The target is a DUF3791 domain-containing protein from Clostridia. Its site is a mostly helical surface, with hydrophobic side chains bordered by charged ones and a short loop. The binder is a nanobody, numbered sequentially rather than by an antibody scheme. All structures and changes in binding here come from computation, not experiment.

Target sequence: MDIDKFSAILPMIVAAVTDKIATEYHLDENTAIEKLYSTQLYSYLEDEKTKVWHYSVDKLFDLYKTEIETGKLELPGY

Starting nanobody: EVQLVESGGGLVQAGGSLRLSCVASGIDLEGHLIAWYRQPPGNERDWVATILARYTLYADSVKGRFTVSRDNAKNTLYLQMNSLEPEDTATYYCWDLNSDIWGQGTLVTVSS

Co-folded model of the target and the binder:
């Protein structure tokens, strides 16, 4: 994808995933976004080349929960 | 099978309004990043607007005139177009980023 288009949609994806984190873990928005930014998931999500940003918000949130629970990011082979 | 079907296009006078619909099947639009694009005659597709969850984003050329909304119960995305201008003439498409599926488009013609 064009890098300019990616920079426009990434904040939307981050916001939507942060909403799910805040709701699930009963966190305020600032705390939830800080937790997302500290994950290995986010390092892949912010890199257009990984294509992790193609996952739906629900799938991204499932990956987040797994990383928090196990300490490891477990990407599907896709 | 994932399908997106646009409708609501037609001929309208400058200054008029139209509402386009994008009905989805095979996916739930909630949780997907969905965008409206338009292709003016003889030109490339231009981005118009995007919706993901409660968040929306608009191209500068349509901001304040166009509004995207979603009806989750009907699995339908809407594009409300107001204050239409001849340069808004195009075939309008909805696109689901997560499945990379496009609709077949609906033609909007704005006459002066």
């Amino acid at each position: 994808m064009d890098i300019d288009k990616f920079s426009a949609i990434l904040p939307m994806i981050v916001a939507a995933v942060t909403d799910k984190i805040a709701t699930e873990y009963h966190l305020d928005e600032n705390t939830a976004i800080e937790k997302l930014y500290s994950t290995q998931l986010y390092s892949y999500l912010e890199d257009e080349k990984t294509k992790v940003w193609h996952y739906s918000v629900d799938k991204l949130f499932d990956l987040y929960k797994t990383e928090i629970e196990t300490g490891k990011l477990e990407l599907p082979g896709y | 099978e994932v399908q997106l079907v646009e409708s609501g296009g037609g001929l309208v006078q400058a200054g008029g309004s139209l509402r386009l619909s994008c009905v989805a099947s095979g996916i739930d639009l909630e949780g997907h990043l969905i965008a409206w694009y338009r292709q003016p005659p003889g030109n490339e597709r231009d981005w118009v607007a995007t919706i993901l969850a409660r968040y929306t984003l608009y191209a500068d050329s349509v901001k304040g005139r166009f509004t995207v909304s979603r009806d989750n119960a009907k699995n339908t995305l809407y594009l409300q177009m107001n204050s239409l201008e001849p340069e808004d003439t195009a075939t309008y498409y909805c696109w689901d980023l997560n499945s990379d599926i496009w609709g077949q488009g609906t033609l909007v013609t704005v006459s002066s």

At the start, the nanobody's CDR2 gathers Thr50, Leu52 and Leu57 around target Met12, while Arg54 and Tyr55 engage target Asp19. CDR1 meets target Ile9 and Val57, and CDR3 lies along target Trp53 to Ser56. Each candidate is made from, and compared with, the best design so far, called the parent sequence. All substitutions are in the nanobody.

With Leu33Thr/Tyr55Leu, predicted binding is greatly reduced. In the parent, Leu33 rests on target Ile9, and Tyr55 lies against target Ala15 and Asp19, hydrogen bonding to the latter. Leucine cannot make that bond, but the candidate has no reliable pose, and either substitution could be responsible.

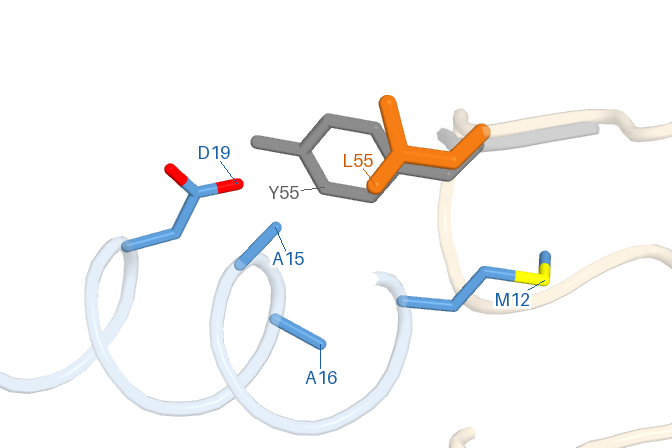
Tyr55Leu laid onto the parent's pose, with the old side chain gray, the new one orange, and target Met12, Ala15, Ala16 and Asp19 blue. Only one of the repeated predictions is pictured each time, with dashes for its possible hydrogen bonds; the text goes by what most predictions agree on, which may be fewer bonds.

Leu52Val is expected to be a stronger binder and becomes the parent sequence. Leucine touches target Met12, Ile13, Ala16 and Val57, whereas valine keeps only Met12, and binder Leu33 now reaches target Ile13. The shorter side chain may relieve crowding and let its neighbors settle against the helix.

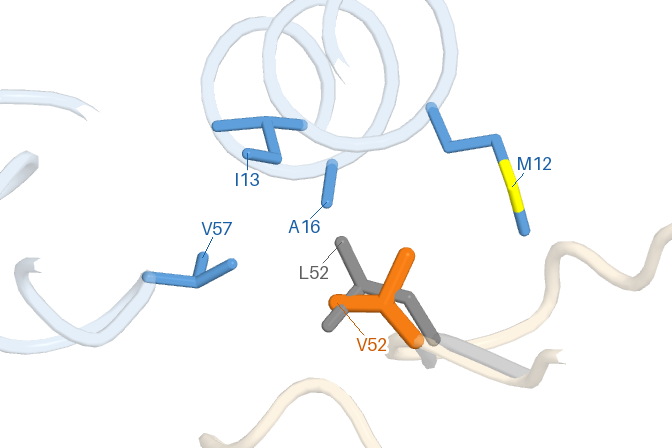
Leu52Val among target Met12, Ile13, Ala16 and Val57.

Val52Tyr/Trp95Ser is predicted to bind far worse. The parent's Val52 sits on target Met12 and its Trp95 on target Met1, but the candidate cannot be placed with confidence. Crowding at 52 and loss of the CDR3 ring are both possible causes.

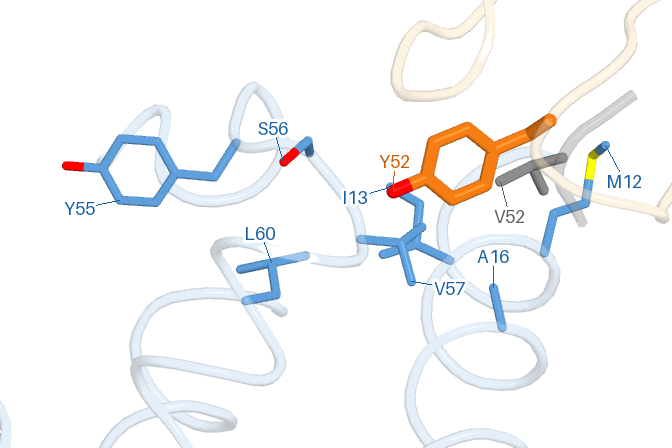
Val52Tyr with nearby target residues, including Met12, Ile13, Ala16 and Val57.

For Tyr55Ile/Trp95Leu, predicted binding is sharply reduced, and no dependable pose emerges. Aliphatic side chains replace two aromatic ones: Tyr55, which covers target Ala15, Ala16 and Asp19, and Trp95, which meets target Met1. Isoleucine also has no hydroxyl to offer Asp19.

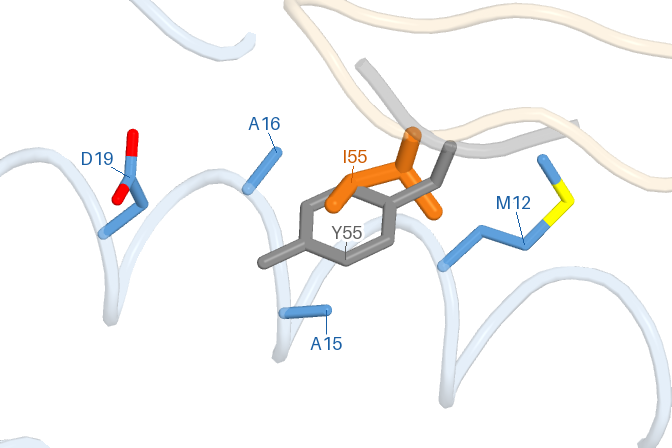
Tyr55Ile beside target Met12, Ala15, Ala16 and Asp19.

Gly31Leu/Leu97Trp is expected to be a much weaker binder. In the parent, Gly31 of CDR1 makes a backbone-to-backbone hydrogen bond with target Val57, and Leu97 of CDR3 contacts target Met1, Trp53 and His54. Tryptophan may be too large beside those rings, though the pose is too uncertain to locate a clash or to clear Leu31 of blame.

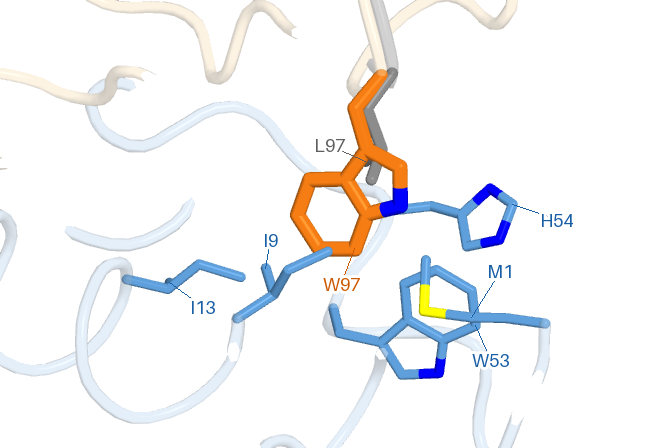
Leu97Trp with target Met1, Ile9, Ile13, Trp53 and His54.

The Leu33Val/Tyr55Leu candidate is predicted to bind much worse and has no settled placement. It shortens the side chain that spans target Ile9 and Ile13, and removes the hydroxyl that bonds to target Asp19. Hydrophobic character alone seems insufficient for this pair of positions.

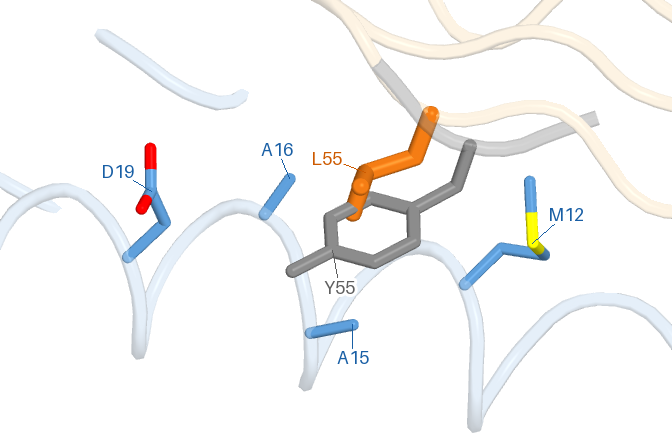
Tyr55Leu near target Met12, Ala15, Ala16 and Asp19.

Tyr55Leu/Asn98His greatly reduces predicted binding. The parent's Asn98 hydrogen bonds to the backbone of target His54 and Tyr55 and leans on target Ser56. Histidine may not reproduce that geometry, but there is no trustworthy pose, and losing the binder's own Tyr55 could be enough.

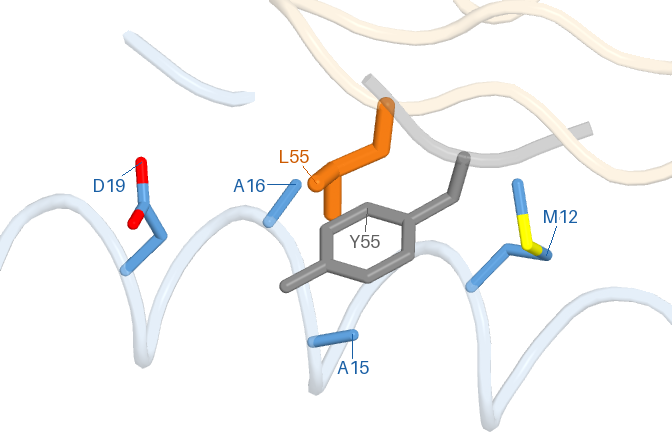
Tyr55Leu shown with target Met12, Ala15, Ala16 and Asp19.

Arg54Gly/Leu97Asn is expected to be a far weaker binder, with its position on the target unresolved. Glycine gives up the salt bridge to target Asp19, while asparagine puts a polar amide where leucine meets target Met1, Trp53 and His54. Either could be costly.

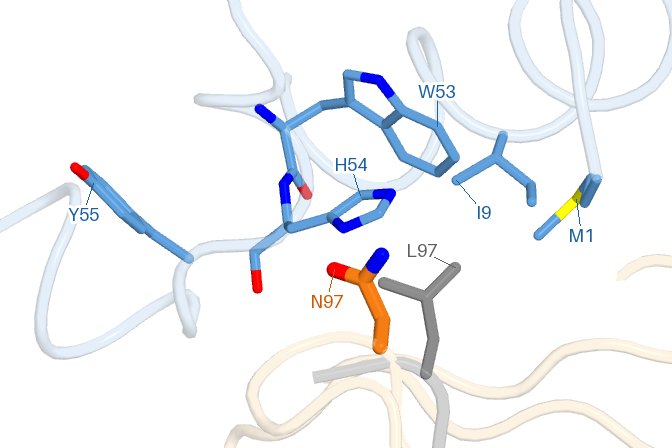
Leu97Asn with target Met1, Ile9, Trp53, His54 and Tyr55.

With Gly31Ser/Thr56Val, predicted binding is improved, and both substitutions enter the parent sequence. Ser31 keeps the backbone bond to target Val57 and adds packing and a hydrogen bond with target Asp58. Binder residue 56 only grazes target Met12 before and after, so serine is the likelier contributor, although the two change together. The gain comes despite binder Asp28 now lying near the like charge of Asp58.

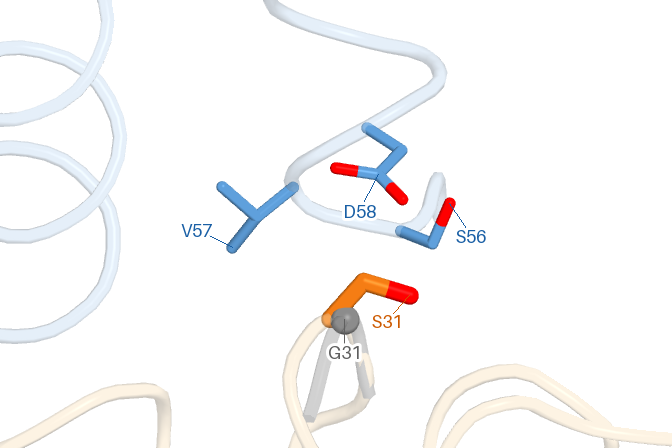
Gly31Ser beside target Ser56, Val57 and Asp58.

Leu33Ile/Leu97Trp is predicted to bind far worse and yields no reliable complex. The parent's Leu33 contacts target Ile9 and Ile13, and its Leu97 contacts target Trp53 and His54. Both replacements are hydrophobic, which suggests a problem of shape or size.

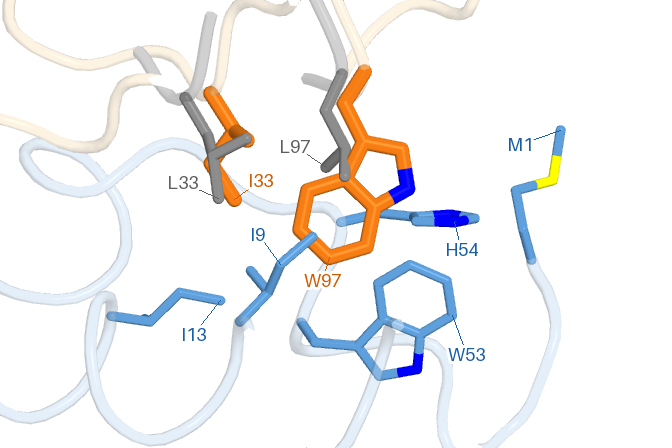
Leu97Trp and Leu33Ile with target Met1, Ile9, Ile13, Trp53 and His54.

For Ser31Tyr/His32Ser, predicted binding is greatly reduced. Tyr31 keeps the backbone bond and lies against target Lys20, Val57 and Asp58, but loses the hydrogen bond to Asp58. Binder residue 32 only brushes target Ser56 in either form. Elsewhere, binder Leu33, Thr50 and Tyr55 lose packing on target Ile9, Met12 and Asp19 respectively, while new contacts appear, such as binder Trp47 with target Lys5. This suggests an unfavorable shift of the interface, which either substitution might cause.

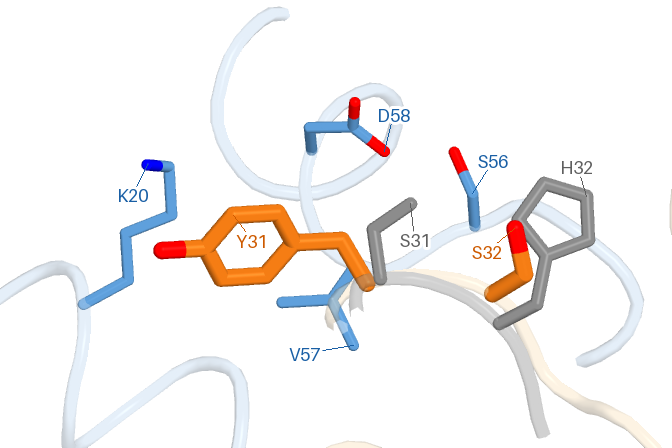
Ser31Tyr and His32Ser with target Lys20, Ser56, Val57 and Asp58.

Arg54Leu/Asn98Asp is predicted to bind much worse, and its placement is uncertain. Leucine cannot form arginine's salt bridge with target Asp19. Aspartate resembles asparagine in shape, but is charged and lacks the amide hydrogen bond donor, which may disrupt the bonds to the backbone of target His54 and Tyr55.

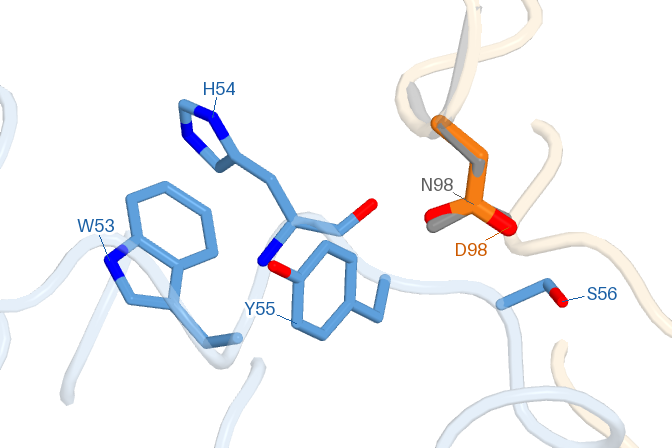
Asn98Asp laid onto the parent's pose, with target Trp53, His54, Tyr55 and Ser56.

Ala53Leu/Leu97Ile is expected to be a much weaker binder. In CDR2, Leu53 adds target Lys20 to alanine's contact with target Ala16, while Ile97 keeps target Trp53 but loses His54. Binder Val52 and Asn98 gain packing on target Ala16 and His54 respectively, so the contacts do not readily explain so large a drop.

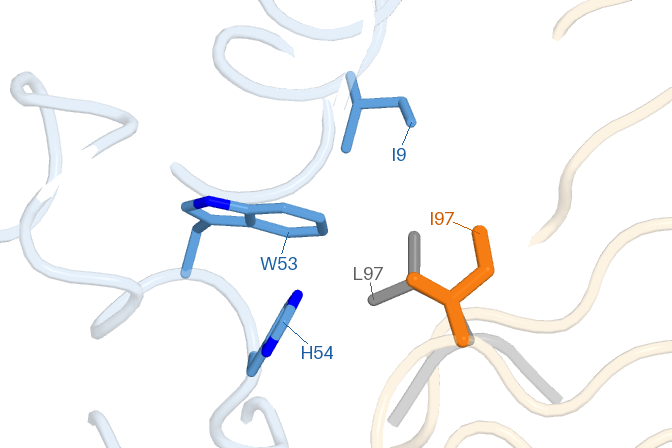
Leu97Ile with target Ile9, Trp53 and His54.

Ile51Leu is predicted to bind worse. This CDR2 isoleucine only skims target Met12, and leucine makes no consistent contact, while binder Trp95 regains target Met1. These small changes explain little; the effect may be indirect, through the way residue 51 supports its loop.

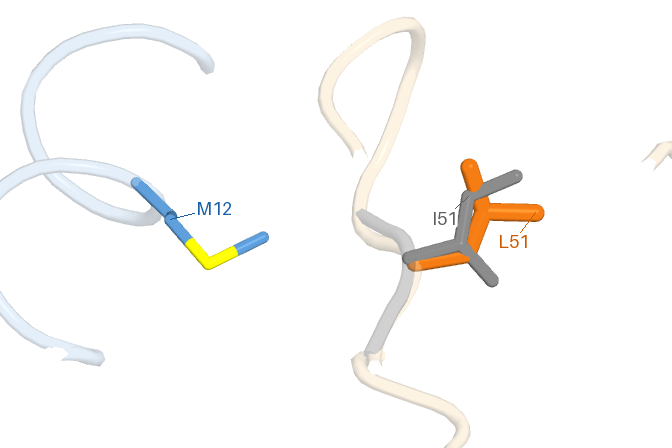
Ile51Leu near target Met12.

With Tyr55Met alone, predicted binding is sharply reduced, and the nanobody has no dependable position. Methionine lacks both the ring that covers target Ala15, Ala16 and Asp19 and the hydroxyl that bonds to Asp19. Leucine and isoleucine lack them too, so losing tyrosine could account for the earlier paired results at this position.

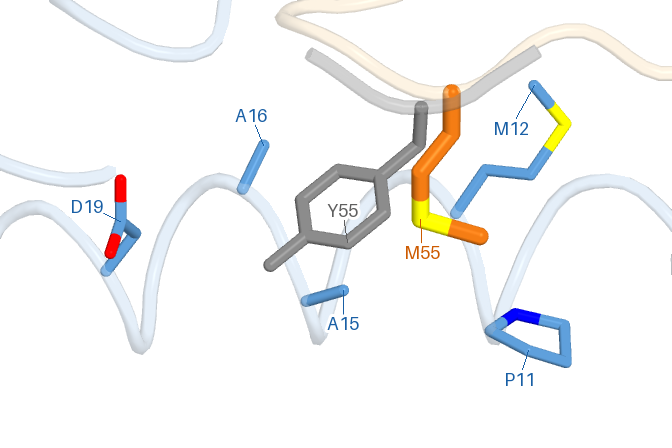
Tyr55Met with target Pro11, Met12, Ala15, Ala16 and Asp19.

Val52Tyr on its own is expected to be a far weaker binder, again without a reliable pose. A large ring replaces the compact side chain on target Met12. Together with valine's advantage over leucine, this suggests that there is little room here.

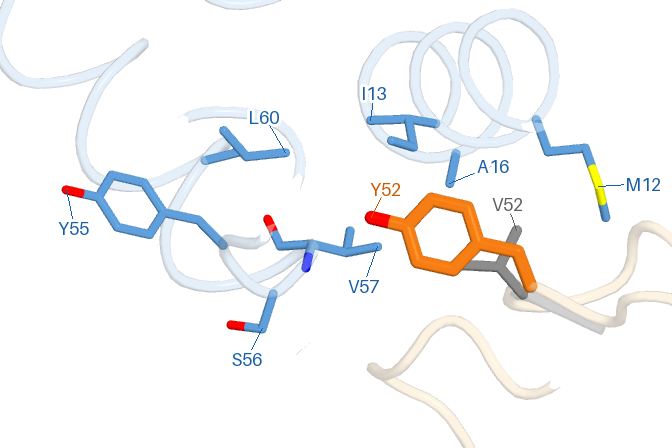
Val52Tyr among target residues including Met12, Ile13, Ala16 and Val57.

For Ser31Trp/Ile51Val, predicted binding is greatly improved, and this candidate becomes the parent sequence. Trp31 gives up serine's hydrogen bond to target Asp58, but keeps the backbone bond and spreads over target Ala16, Lys20, Val57 and Asp58. Binder residue 51 still only grazes target Met12. Binder Val52 gains target Ala16, binder Leu97 loses target His54, and binder Asp28 no longer sits close to Asp58. The broad indole packing and the eased repulsion plausibly explain the gain, though Val51 may contribute. The earlier Tyr31 does not reach Ala16 and comes with His32Ser, either of which might explain its different outcome.

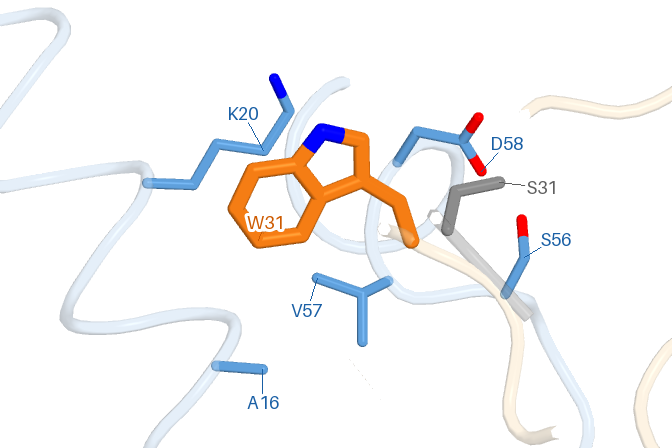
Ser31Trp with target Ala16, Lys20, Ser56, Val57 and Asp58.

Ala53Tyr/Leu57Phe is predicted to bind worse. Tyr53 lies against target Asp19, where alanine only brushes target Ala16, and Phe57 keeps target Met12 but loses leucine's contact with target Ala8. That loss may matter, or the new tyrosine may intrude on the polar interactions around Asp19.

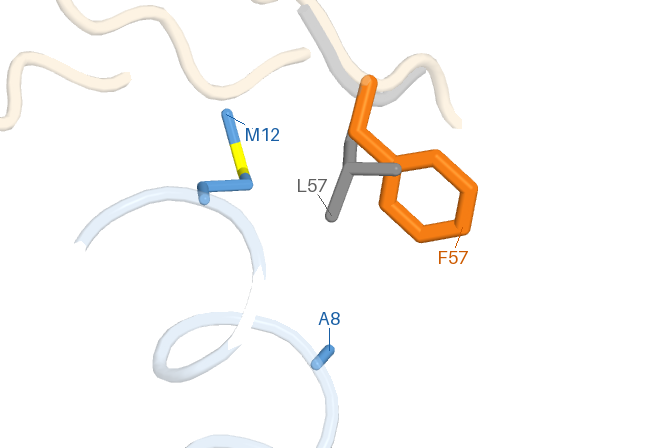
Leu57Phe beside target Ala8 and Met12.

Leu33Ala reduces predicted binding. Alanine no longer reaches target Ile9 or Ile13, and binder Thr50 and Val52 lose target Met12 and Ala16 respectively. New contacts from binder Tyr55 to target Met12 and from binder Leu97 to target His54 apparently do not compensate.

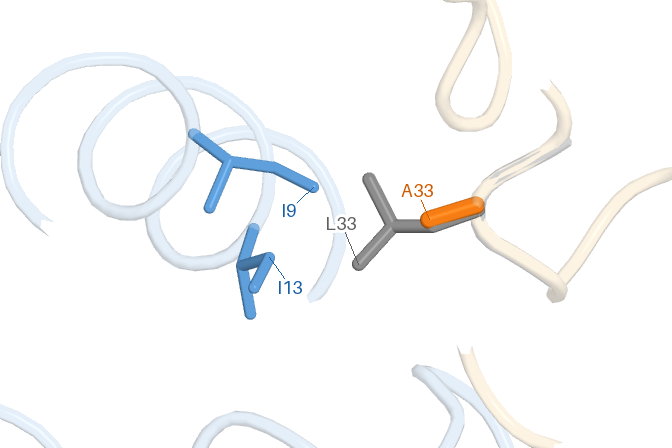
Leu33Ala with target Ile9 and Ile13.

The best design overall is the Ser31Trp/Ile51Val candidate, which differs from the start by Gly31Trp/Ile51Val/Leu52Val/Thr56Val. It is predicted to bind far better than the starting nanobody, with a confidently modelled interface.

Final nanobody: EVQLVESGGGLVQAGGSLRLSCVASGIDLEWHLIAWYRQPPGNERDWVATVVARYVLYADSVKGRFTVSRDNAKNTLYLQMNSLEPEDTATYYCWDLNSDIWGQGTLVTVSS

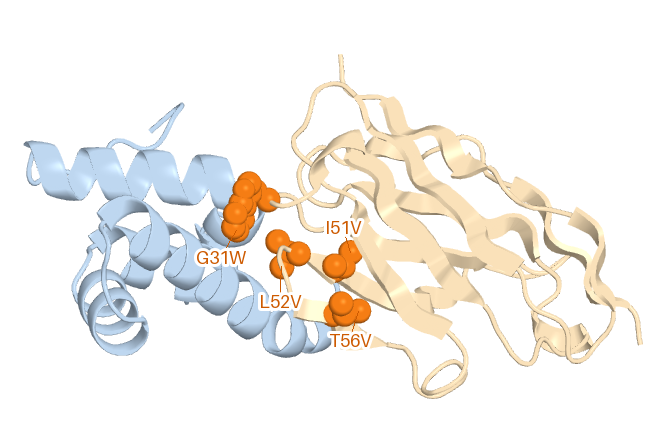
The whole final complex, with the target pale blue, the binder pale orange, and the side chains that differ from the start as orange spheres.

The predictions favor a binder that covers the target's hydrophobic helix face with closely sized aliphatic side chains: Leu33 on target Ile9 and Ile13, a compact Val52 on target Met12 and Ala16, and Leu57 on target Ala8 and Met12, supported by Thr50. At binder position 31 they favor tryptophan, seen together with Val51, spanning target Ala16, Lys20, Val57 and Asp58 while the backbone bond to Val57 is kept. The acidic edge is best met by binder Tyr55, hydrogen bonded to target Asp19, and by Arg54, which in the final design forms salt bridges with target Asp19 and Glu29. In CDR3, the favored residues are Leu97 against target Trp53 and Asn98 bonded to the backbone of target His54 and Tyr55.

The clearest things to avoid in the binder, from single substitutions, are a bulky residue at 52, the loss of tyrosine at 55, truncation of Leu33 and leucine at 51. The predictions also disfavor the changes tried at binder positions 32, 53, 54, 57, 95, 97 and 98, but these come only in pairs, so their individual costs remain uncertain.